The starting design is a nanobody (VHH) that lies across the strands of an acetyltransferase (GNAT) domain-containing protein from Acetobacteraceae and reaches onto the neighbouring helices. All structures here are predicted, and every binding outcome is computed from them rather than measured.

Target: MTPLIRPLQPEEMPALVALHAASFAALATAAYPPELVPAYTAMLNAPDYAPEVLASDLWVAEGAGTLLGSAGWGSQEGEVARIRKVFVHPDAARQGLATRLVRAAEDRARTAGHRRFVLRAYLGAVPFYESLGYVADRPGERPLGGGLSMPVLFMRKG

Starting nanobody: QVQLVESGGGSVQAGGSLRLSCAASGSTDSINAMGWFRQAPGKEREGVAALFISVPFTYYANSVKGRFTVSLDNAKNTVYLQMNSLKPEDTALYYCAANGKYYTRISNWQYASYWGQGTQVTVSA

Folding the sequences together gives this model.
Amino acid sequence: MTPLIRPLQPEEMPALVALHAASFAALATAAYPPELVPAYTAMLNAPDYAPEVLASDLWVAEGAGTLLGSAGWGSQEGEVARIRKVFVHPDAARQGLATRLVRAAEDRARTAGHRRFVLRAYLGAVPFYESLGYVADRPGERPLGGGLSMPVLFMRKG
Amino acid sequence: QVQLVESGGGSVQAGGSLRLSCAASGSTDSINAMGWFRQAPGKEREGVAALFISVPFTYYANSVKGRFTVSLDNAKNTVYLQMNSLKPEDTALYYCAANGKYYTRISNWQYASYWGQGTQVTVSA
């Protein structure tokens, strides 16, 4: 059964947060110190997370009533689109779903007039984005609160 | 604040080797990542290799894997790029980059990227 890629419905926010938490926890095991998982989870449950999600053009992948992944985009300065909120449930990993989600988000951004893409790659996802034509732009960090931060690689395409 | 000074660029025949060095000075305790980026004429800057201090992760661009090695001497605050089996396509201005925190207000941290002036690498056929 091929998952359906469709816009997020706002009432699905609790399921989306659960998806994001499960995806990050699986990703973090290989790439980050374990204390980052609770810090990331706290960020996902903060009151500003849902408005941040809803401010982007975010779509989800659904199979049999279950959210299996997400990807979205938002405008940046200078006609650049930021690809964001790319998560795939660990049980749906390795099935090309992240590729479909990211390419769909890029296509929507192209239709809106953007041909340059940027993103903040969690280190475990860097090979995936390279397979989609992204190149490293600069190293960086993402603040998580409580004095913690997460090393990332900023990447670009176009 | 952090200053980055590159050295070791030059001209070499295809198949040759060069070793680039980048010495960091200033507030170097704030550095969390260091790496190498390059820009060829008429092209946009691209990442070559990078190290992250807080995690055991090393980035290499696919075009240089197996040929280039990035390493860090923490005692000297110096990152190196060993470039072997050089090709004309490696011709570019090579920049050292670092990322780290800096304190802009009494209660806030900001993140900054620092860049060197670049060192030219030219590989002739």

Numbering is sequential along each chain and follows no antibody scheme. The nanobody's framework supplies much of the interface. Its F37 rests on target A136 through P139, G47 makes a backbone-to-backbone hydrogen bond with target A136, and E44 and R45 hold target R156 through a salt bridge and a backbone hydrogen bond, respectively.

In CDR2, F52, V55, F57 and Y59 cover a largely nonpolar target patch that includes L123, V126, P151 and L153. From CDR1 and CDR3, N32, A33, N99 and Y111 meet the target strand between P139 and P143. Each round mutates the best design so far, called the reference, and is judged against it.

## Round 1: CDR2 and CDR3

If I had to sum up S54→G, Y59→D, K101→Y and S113→R together, the prediction would be far worse binding. In the reference, binder Y59 lies against target V126, E130, A136 and L153 and hydrogen-bonds to E130, while the other mutated residues only graze the target. The variant cannot be placed reliably. Aspartate removes the ring and brings a negative charge near target E130, a plausible cause that this combination does not isolate.

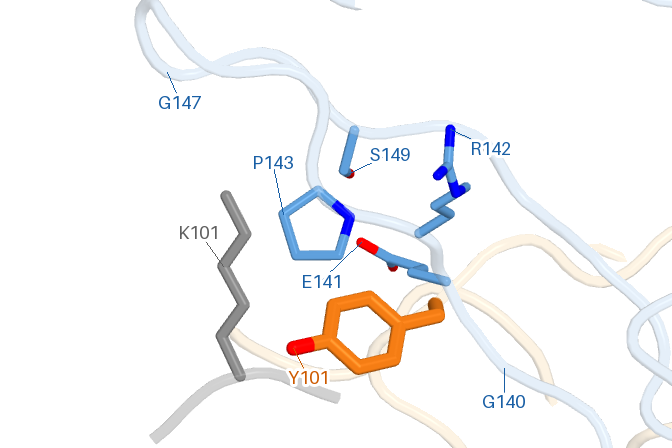
K101→Y on the earlier pose near target E141, P143 and G147, with the old side chain gray, the new one orange and target residues blue. Throughout, dashed lines are the polar contacts of just the one model drawn; the text goes by what most predictions agree on, which may be fewer bonds.

## Round 2: Position 52

Predicted binding verdict for F52→L in the binder: greatly worsened. Binder F52 sits among target L123, P139, P151 and V152, and with leucine no convincing binding mode emerges. Leucine is also hydrophobic, so this patch probably needs the breadth of a flat ring, a shape that stacks well against proline.

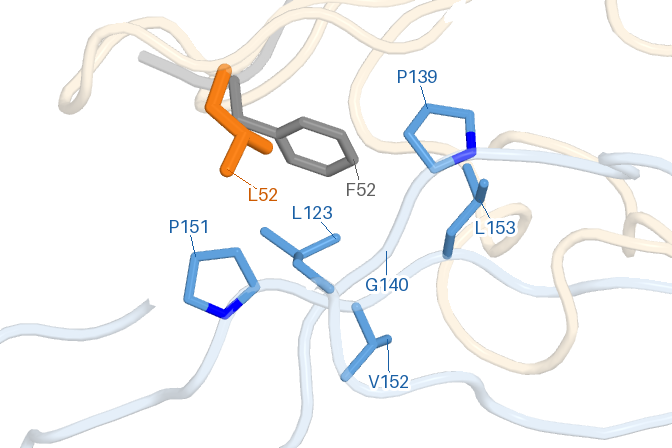
F52→L on the earlier pose, among target L123, P139, P151 and V152.

## Round 3: Position 110

With Q110→N, the binder's predicted affinity for the target rises. This CDR3 side chain keeps its amide and becomes one carbon shorter. Neither version touches the target consistently, so direct contacts do not explain the gain. The mutation joins the reference.

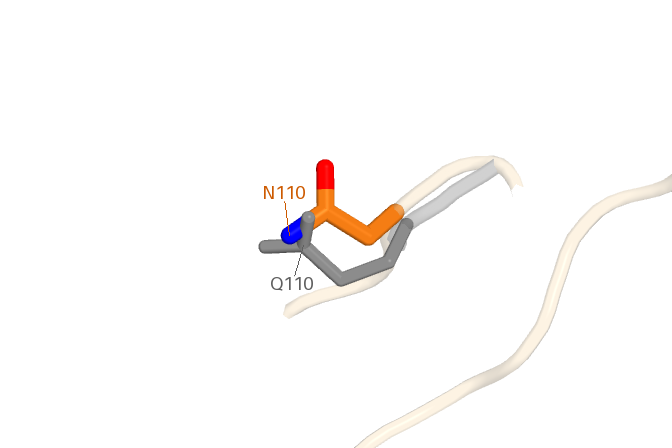
Q110→N, with no target residue close enough to draw.

## Round 4: Position 111

Summed up briefly, Y111→F is predicted to be much worse. In the reference, this CDR3 tyrosine leans on target E141 and P143 and hydrogen-bonds to target S149. Phenylalanine lacks the hydroxyl and instead meets target F154. The hydroxyl may help keep the ring in its original site.

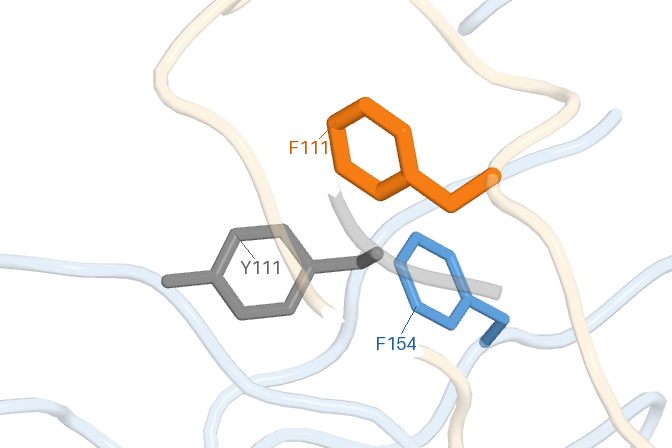
Y111→F beside target F154, with the old binder laid onto the new pose.

## Round 5: Position 111 again

The computed verdict on Y111→H is sharply worsened binding. Histidine also trades target E141, P143 and S149 for F154, and the nanobody shifts. Binder W109 picks up target V118 and F154, while binder F57 leaves target V126. A smaller ring apparently cannot stand in for tyrosine, even one able to form hydrogen bonds.

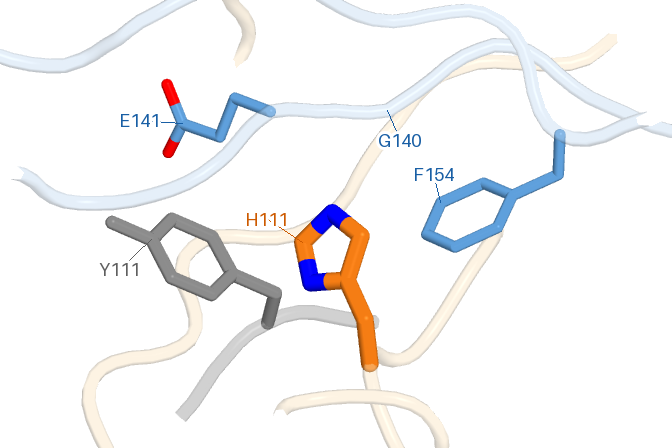
Y111→H near target G140, E141 and F154, with the old binder laid onto the new pose.

## Round 6: Position 59

With Y59→Q, modelled affinity falls steeply. The CDR2 tyrosine covers target V126, A136 and L153 while hydrogen-bonding to E130, and the variant has no dependable placement. Glutamine could donate a similar bond, which suggests that the rigid ring and its nonpolar surface matter.

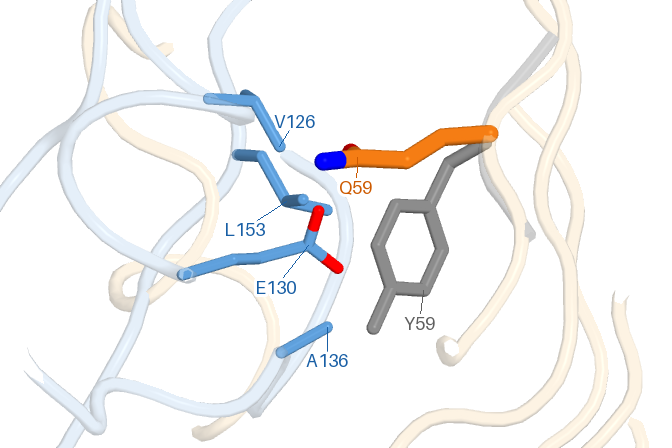
Y59→Q on the earlier pose, facing target V126, E130, A136 and L153.

## Round 7: Position 59 again

In short, Y59→R is predicted to be far worse. Arginine might seem a natural partner for target E130, yet the complex no longer takes a trustworthy shape. As with glutamine, a flexible polar chain is probably a poor cover for target V126, A136 and L153.

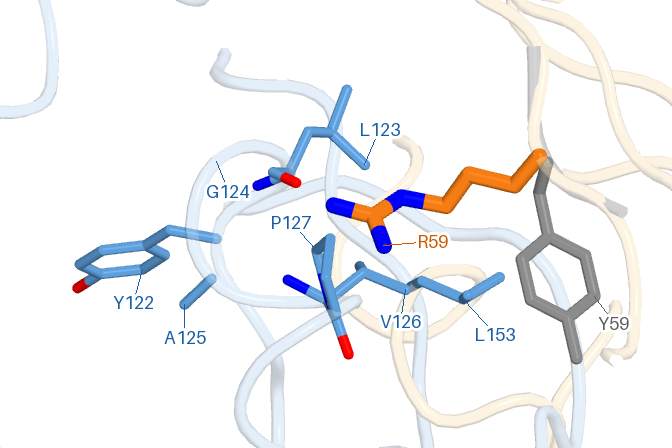
Y59→R on the earlier pose, near target L123, V126, P127 and L153.

## Round 8: CDR1 and CDR2

Predicted verdict for N32→L, F52→L, S54→R and F57→L: binding greatly worsened. Leucine cannot reproduce the side-chain hydrogen bonding of binder N32, whose partner is target E141. The binder also loses the F52 and F57 rings around target L123, and gains a bulky charge where S54 skims target P33 and P151. No credible pose results. F52→L is very damaging alone, so the cost of the others is unknown.

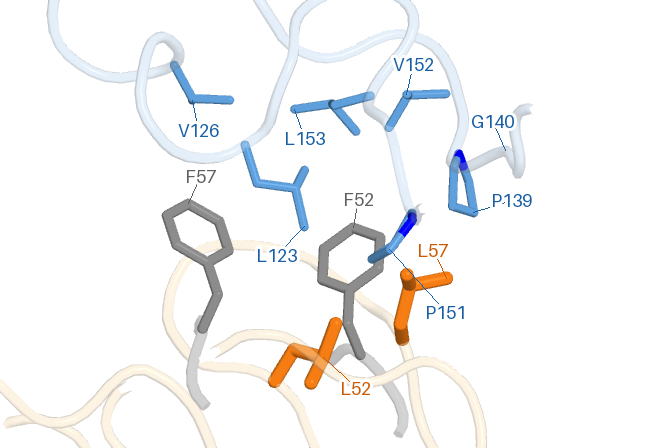
F52→L and F57→L near target L123, V126, P139 and P151.

## Round 9: CDR1 and CDR3

With N32→S, N99→A, I106→S and W109→F, expected affinity rises. Binder S32 keeps the hydrogen bond to target E141 and also nestles against it, while the smaller A99 still covers target P139 and G140. Binder F109 settles on target G147, whereas tryptophan only brushes P143. Position 106 makes no lasting contact either way.

Elsewhere, binder A97 meets target P139 as binder A33 and F52 leave it, and binder K101 gains a hydrogen bond to the backbone of target G147. Smaller side chains may let the loops fit the strand more closely, though no single mutation can be credited. All four are carried forward.

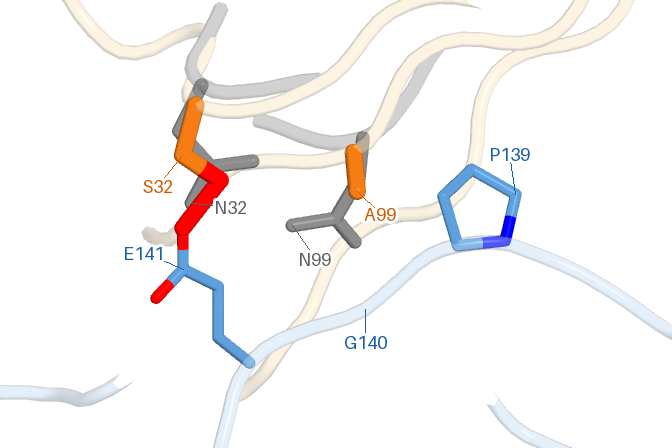
N99→A and N32→S along target P139, G140 and E141.

## Round 10: Position 55

If I had to sum up the prediction for V55→F, it would be much worse. Both side chains at this CDR2 position touch target Y32, P33 and P151, but the variant loses the bond from binder K101 to target G147. The larger ring finds no new partner and may nudge the binder out of place, although the contacts hardly explain so large a drop.

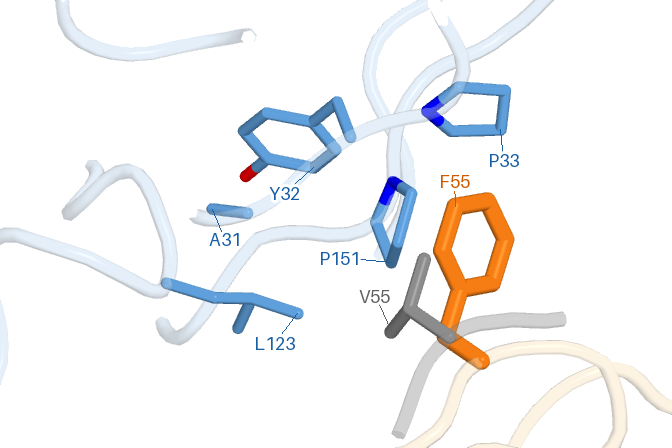
V55→F beside target Y32, P33 and P151.

## Round 11: CDR2 and CDR3

Computed verdict for Y59→S, K101→R, Y103→F and Y111→R: binding severely worsened. The reference uses Y59 around target V126 and E130, K101 at target G147, and Y111 on target E141 and P143. Its Y103 has no regular partner. The variant cannot be positioned with confidence, probably because it gives up Y59 and Y111, each sensitive to replacement on its own.

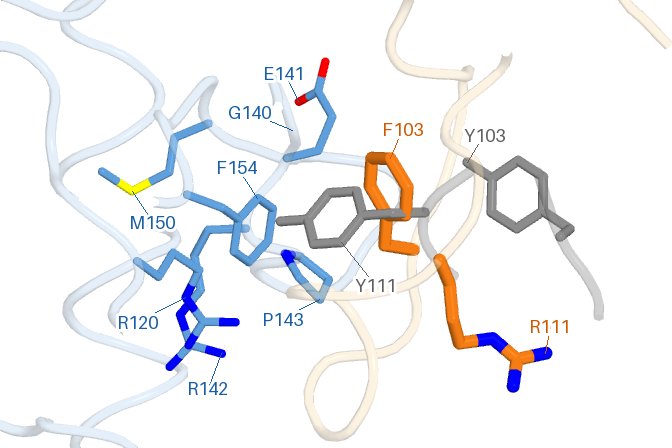
Y111→R and Y103→F on the earlier pose, near target R120, E141, P143 and F154.

## Round 12: Across the CDRs

With S32→K, F52→L, V55→F and S113→Q, predicted affinity falls a long way. A long lysine replaces the serine bonded to target E141, and glutamine replaces a serine lightly touching target R138 and P139. No reliable complex emerges. The CDR2 mutations beside target P151 are each harmful alone, so this says little about pairing lysine with E141.

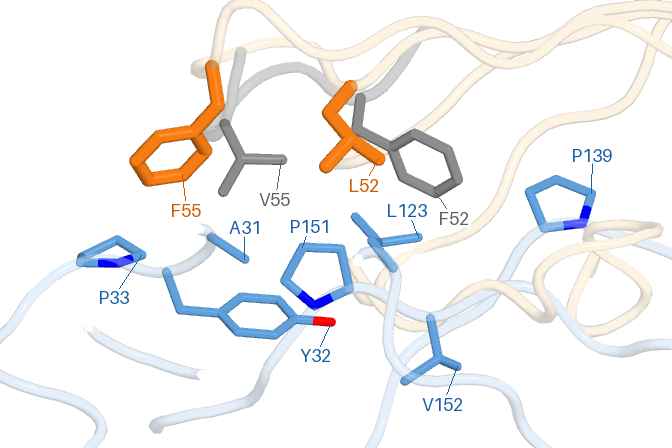
V55→F and F52→L on the earlier pose, near target Y32, P33, L123 and P151.

## Round 13: CDR2 and position 100

Taken together, F52→R, S54→N, Y59→N and G100→L are predicted to be far worse. Polar side chains replace the rings covering target L123, V126 and P151 through L153, and the binder's placement becomes uncertain. Binder S54 and G100 make only glancing contact in the reference, so the lost rings are the likeliest cause, though the effects cannot be separated.

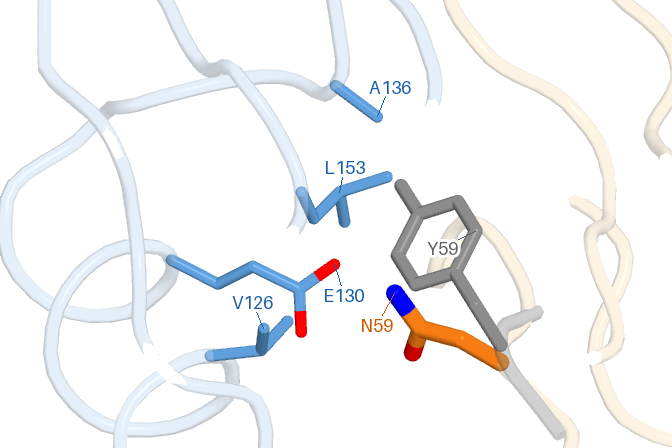
Y59→N on the earlier pose, facing target V126, E130, A136 and L153.

## Round 14: Position 54

Predicted binding verdict for S54→N alone: improved. This CDR2 serine skims target P33 and P151, while asparagine skims only P33, and binder V55 loses contact with target Y32. These changes do not account for the gain. N54 enters the reference, showing that a losing combination can conceal a useful mutation.

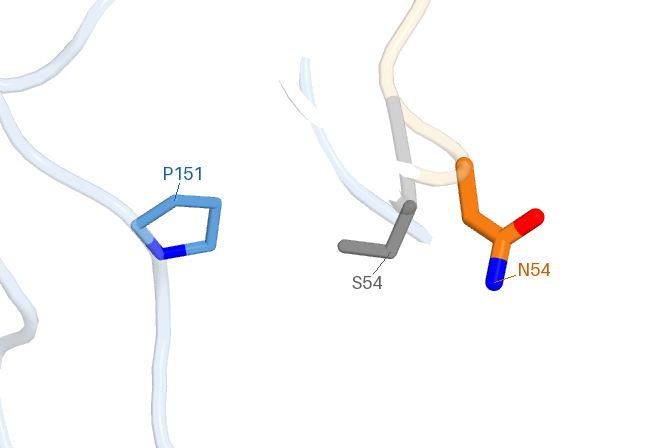
S54→N near target P151.

## Round 15: Position 30

With S30→G, modelled affinity stays about where it was. The CDR1 serine has only a faint contact with target E141, and glycine has none that persists. The side chain seems to contribute little, and the reference keeps S30.

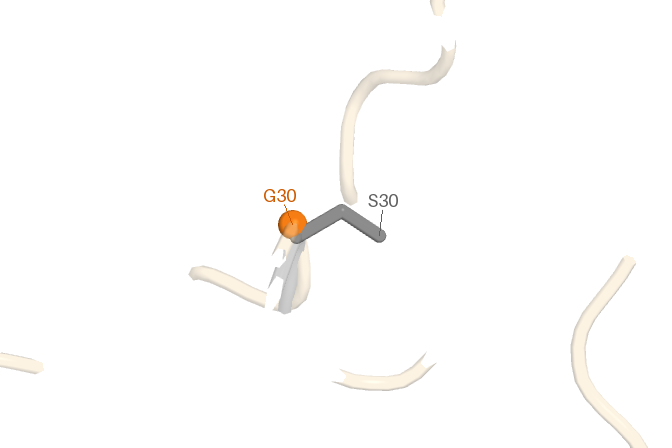
S30→G, with no target residue close enough to draw.

## Round 16: Position 102

In a word, the prediction for Y102→P is worse. The CDR3 tyrosine has no stable contact, whereas proline presses on target E141 and P143. Meanwhile, binder Y111 loses its packing against target S149. Proline restricts the backbone and may reshape the loop at a cost that outweighs its new contacts. Y102 stays.

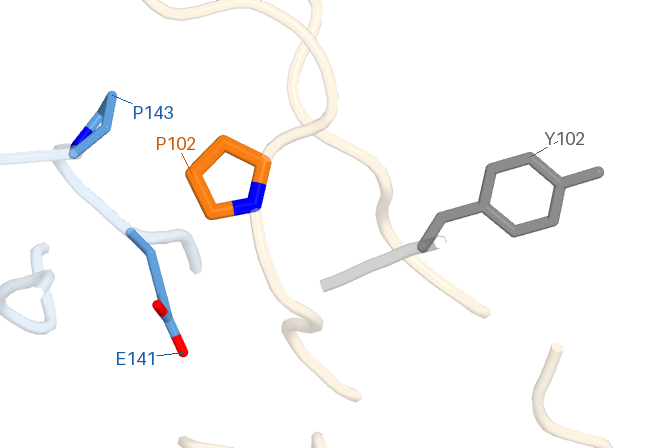
Y102→P near target E141 and P143, with the old binder laid onto the new pose.

## Round 17: Position 100

The computed verdict on G100→V is worsened binding. This CDR3 glycine just reaches target E141, and valine finds no consistent partner. Binder A33 gains target P139 and binder F109 gains P143 and S149, but binder A97, A99 and Y111 lose target P139, G140 and P143, respectively. A branched side chain probably disturbs a loop shape that glycine allows. G100 stays.

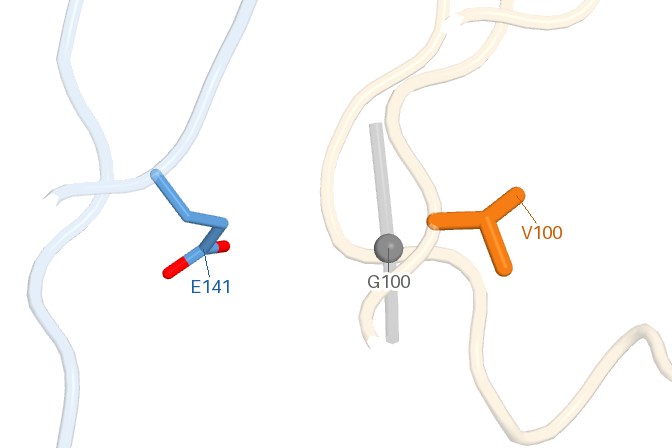
G100→V beside target E141.

## The resulting design

The best design carries N32→S, S54→N, N99→A, I106→S, W109→F and Q110→N. It is predicted to bind far better than the start, and its interface is modelled with confidence.

Final nanobody: QVQLVESGGGSVQAGGSLRLSCAASGSTDSISAMGWFRQAPGKEREGVAALFINVPFTYYANSVKGRFTVSLDNAKNTVYLQMNSLKPEDTALYYCAAAGKYYTRSSNFNYASYWGQGTQVTVSA

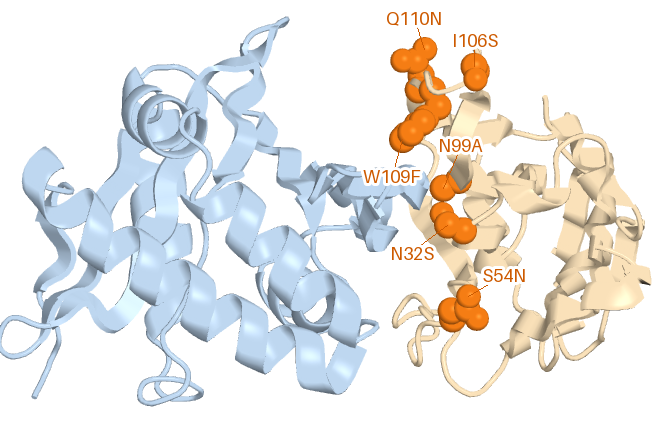
The whole final complex, with the target pale blue, the binder pale orange and side chains that differ from the start as orange spheres.

## What this target wants

The predictions favor aromatic CDR2 side chains over the target's nonpolar patch: binder F52 on L123 and P151, F57 on L123 and V126, and Y59 on V126, A136 and L153 with a hydrogen bond to E130. They also favor tyrosine at binder position 111, against target E141, P143 and S149. Single mutations support F52, Y59 and Y111, while the case for F57 rests on its contacts.

Along target P139 to E141, the favored design uses small residues, namely S32, A97, A99 and G100. Its F109 covers target G147, and its S113 hydrogen-bonds to target R138 and the backbone of P139. Framework residues F37, E44, R45, G47 and W115, never varied here, hold target A136 through P139, R116 and R156.

The predictions argue against trading the key rings for aliphatic or flexible polar side chains, putting phenylalanine or histidine at binder position 111, adding bulk at 55 or 100, and placing proline at 102. They favor keeping the aromatic anchors and making modest changes around them, such as asparagine at 54 and 110.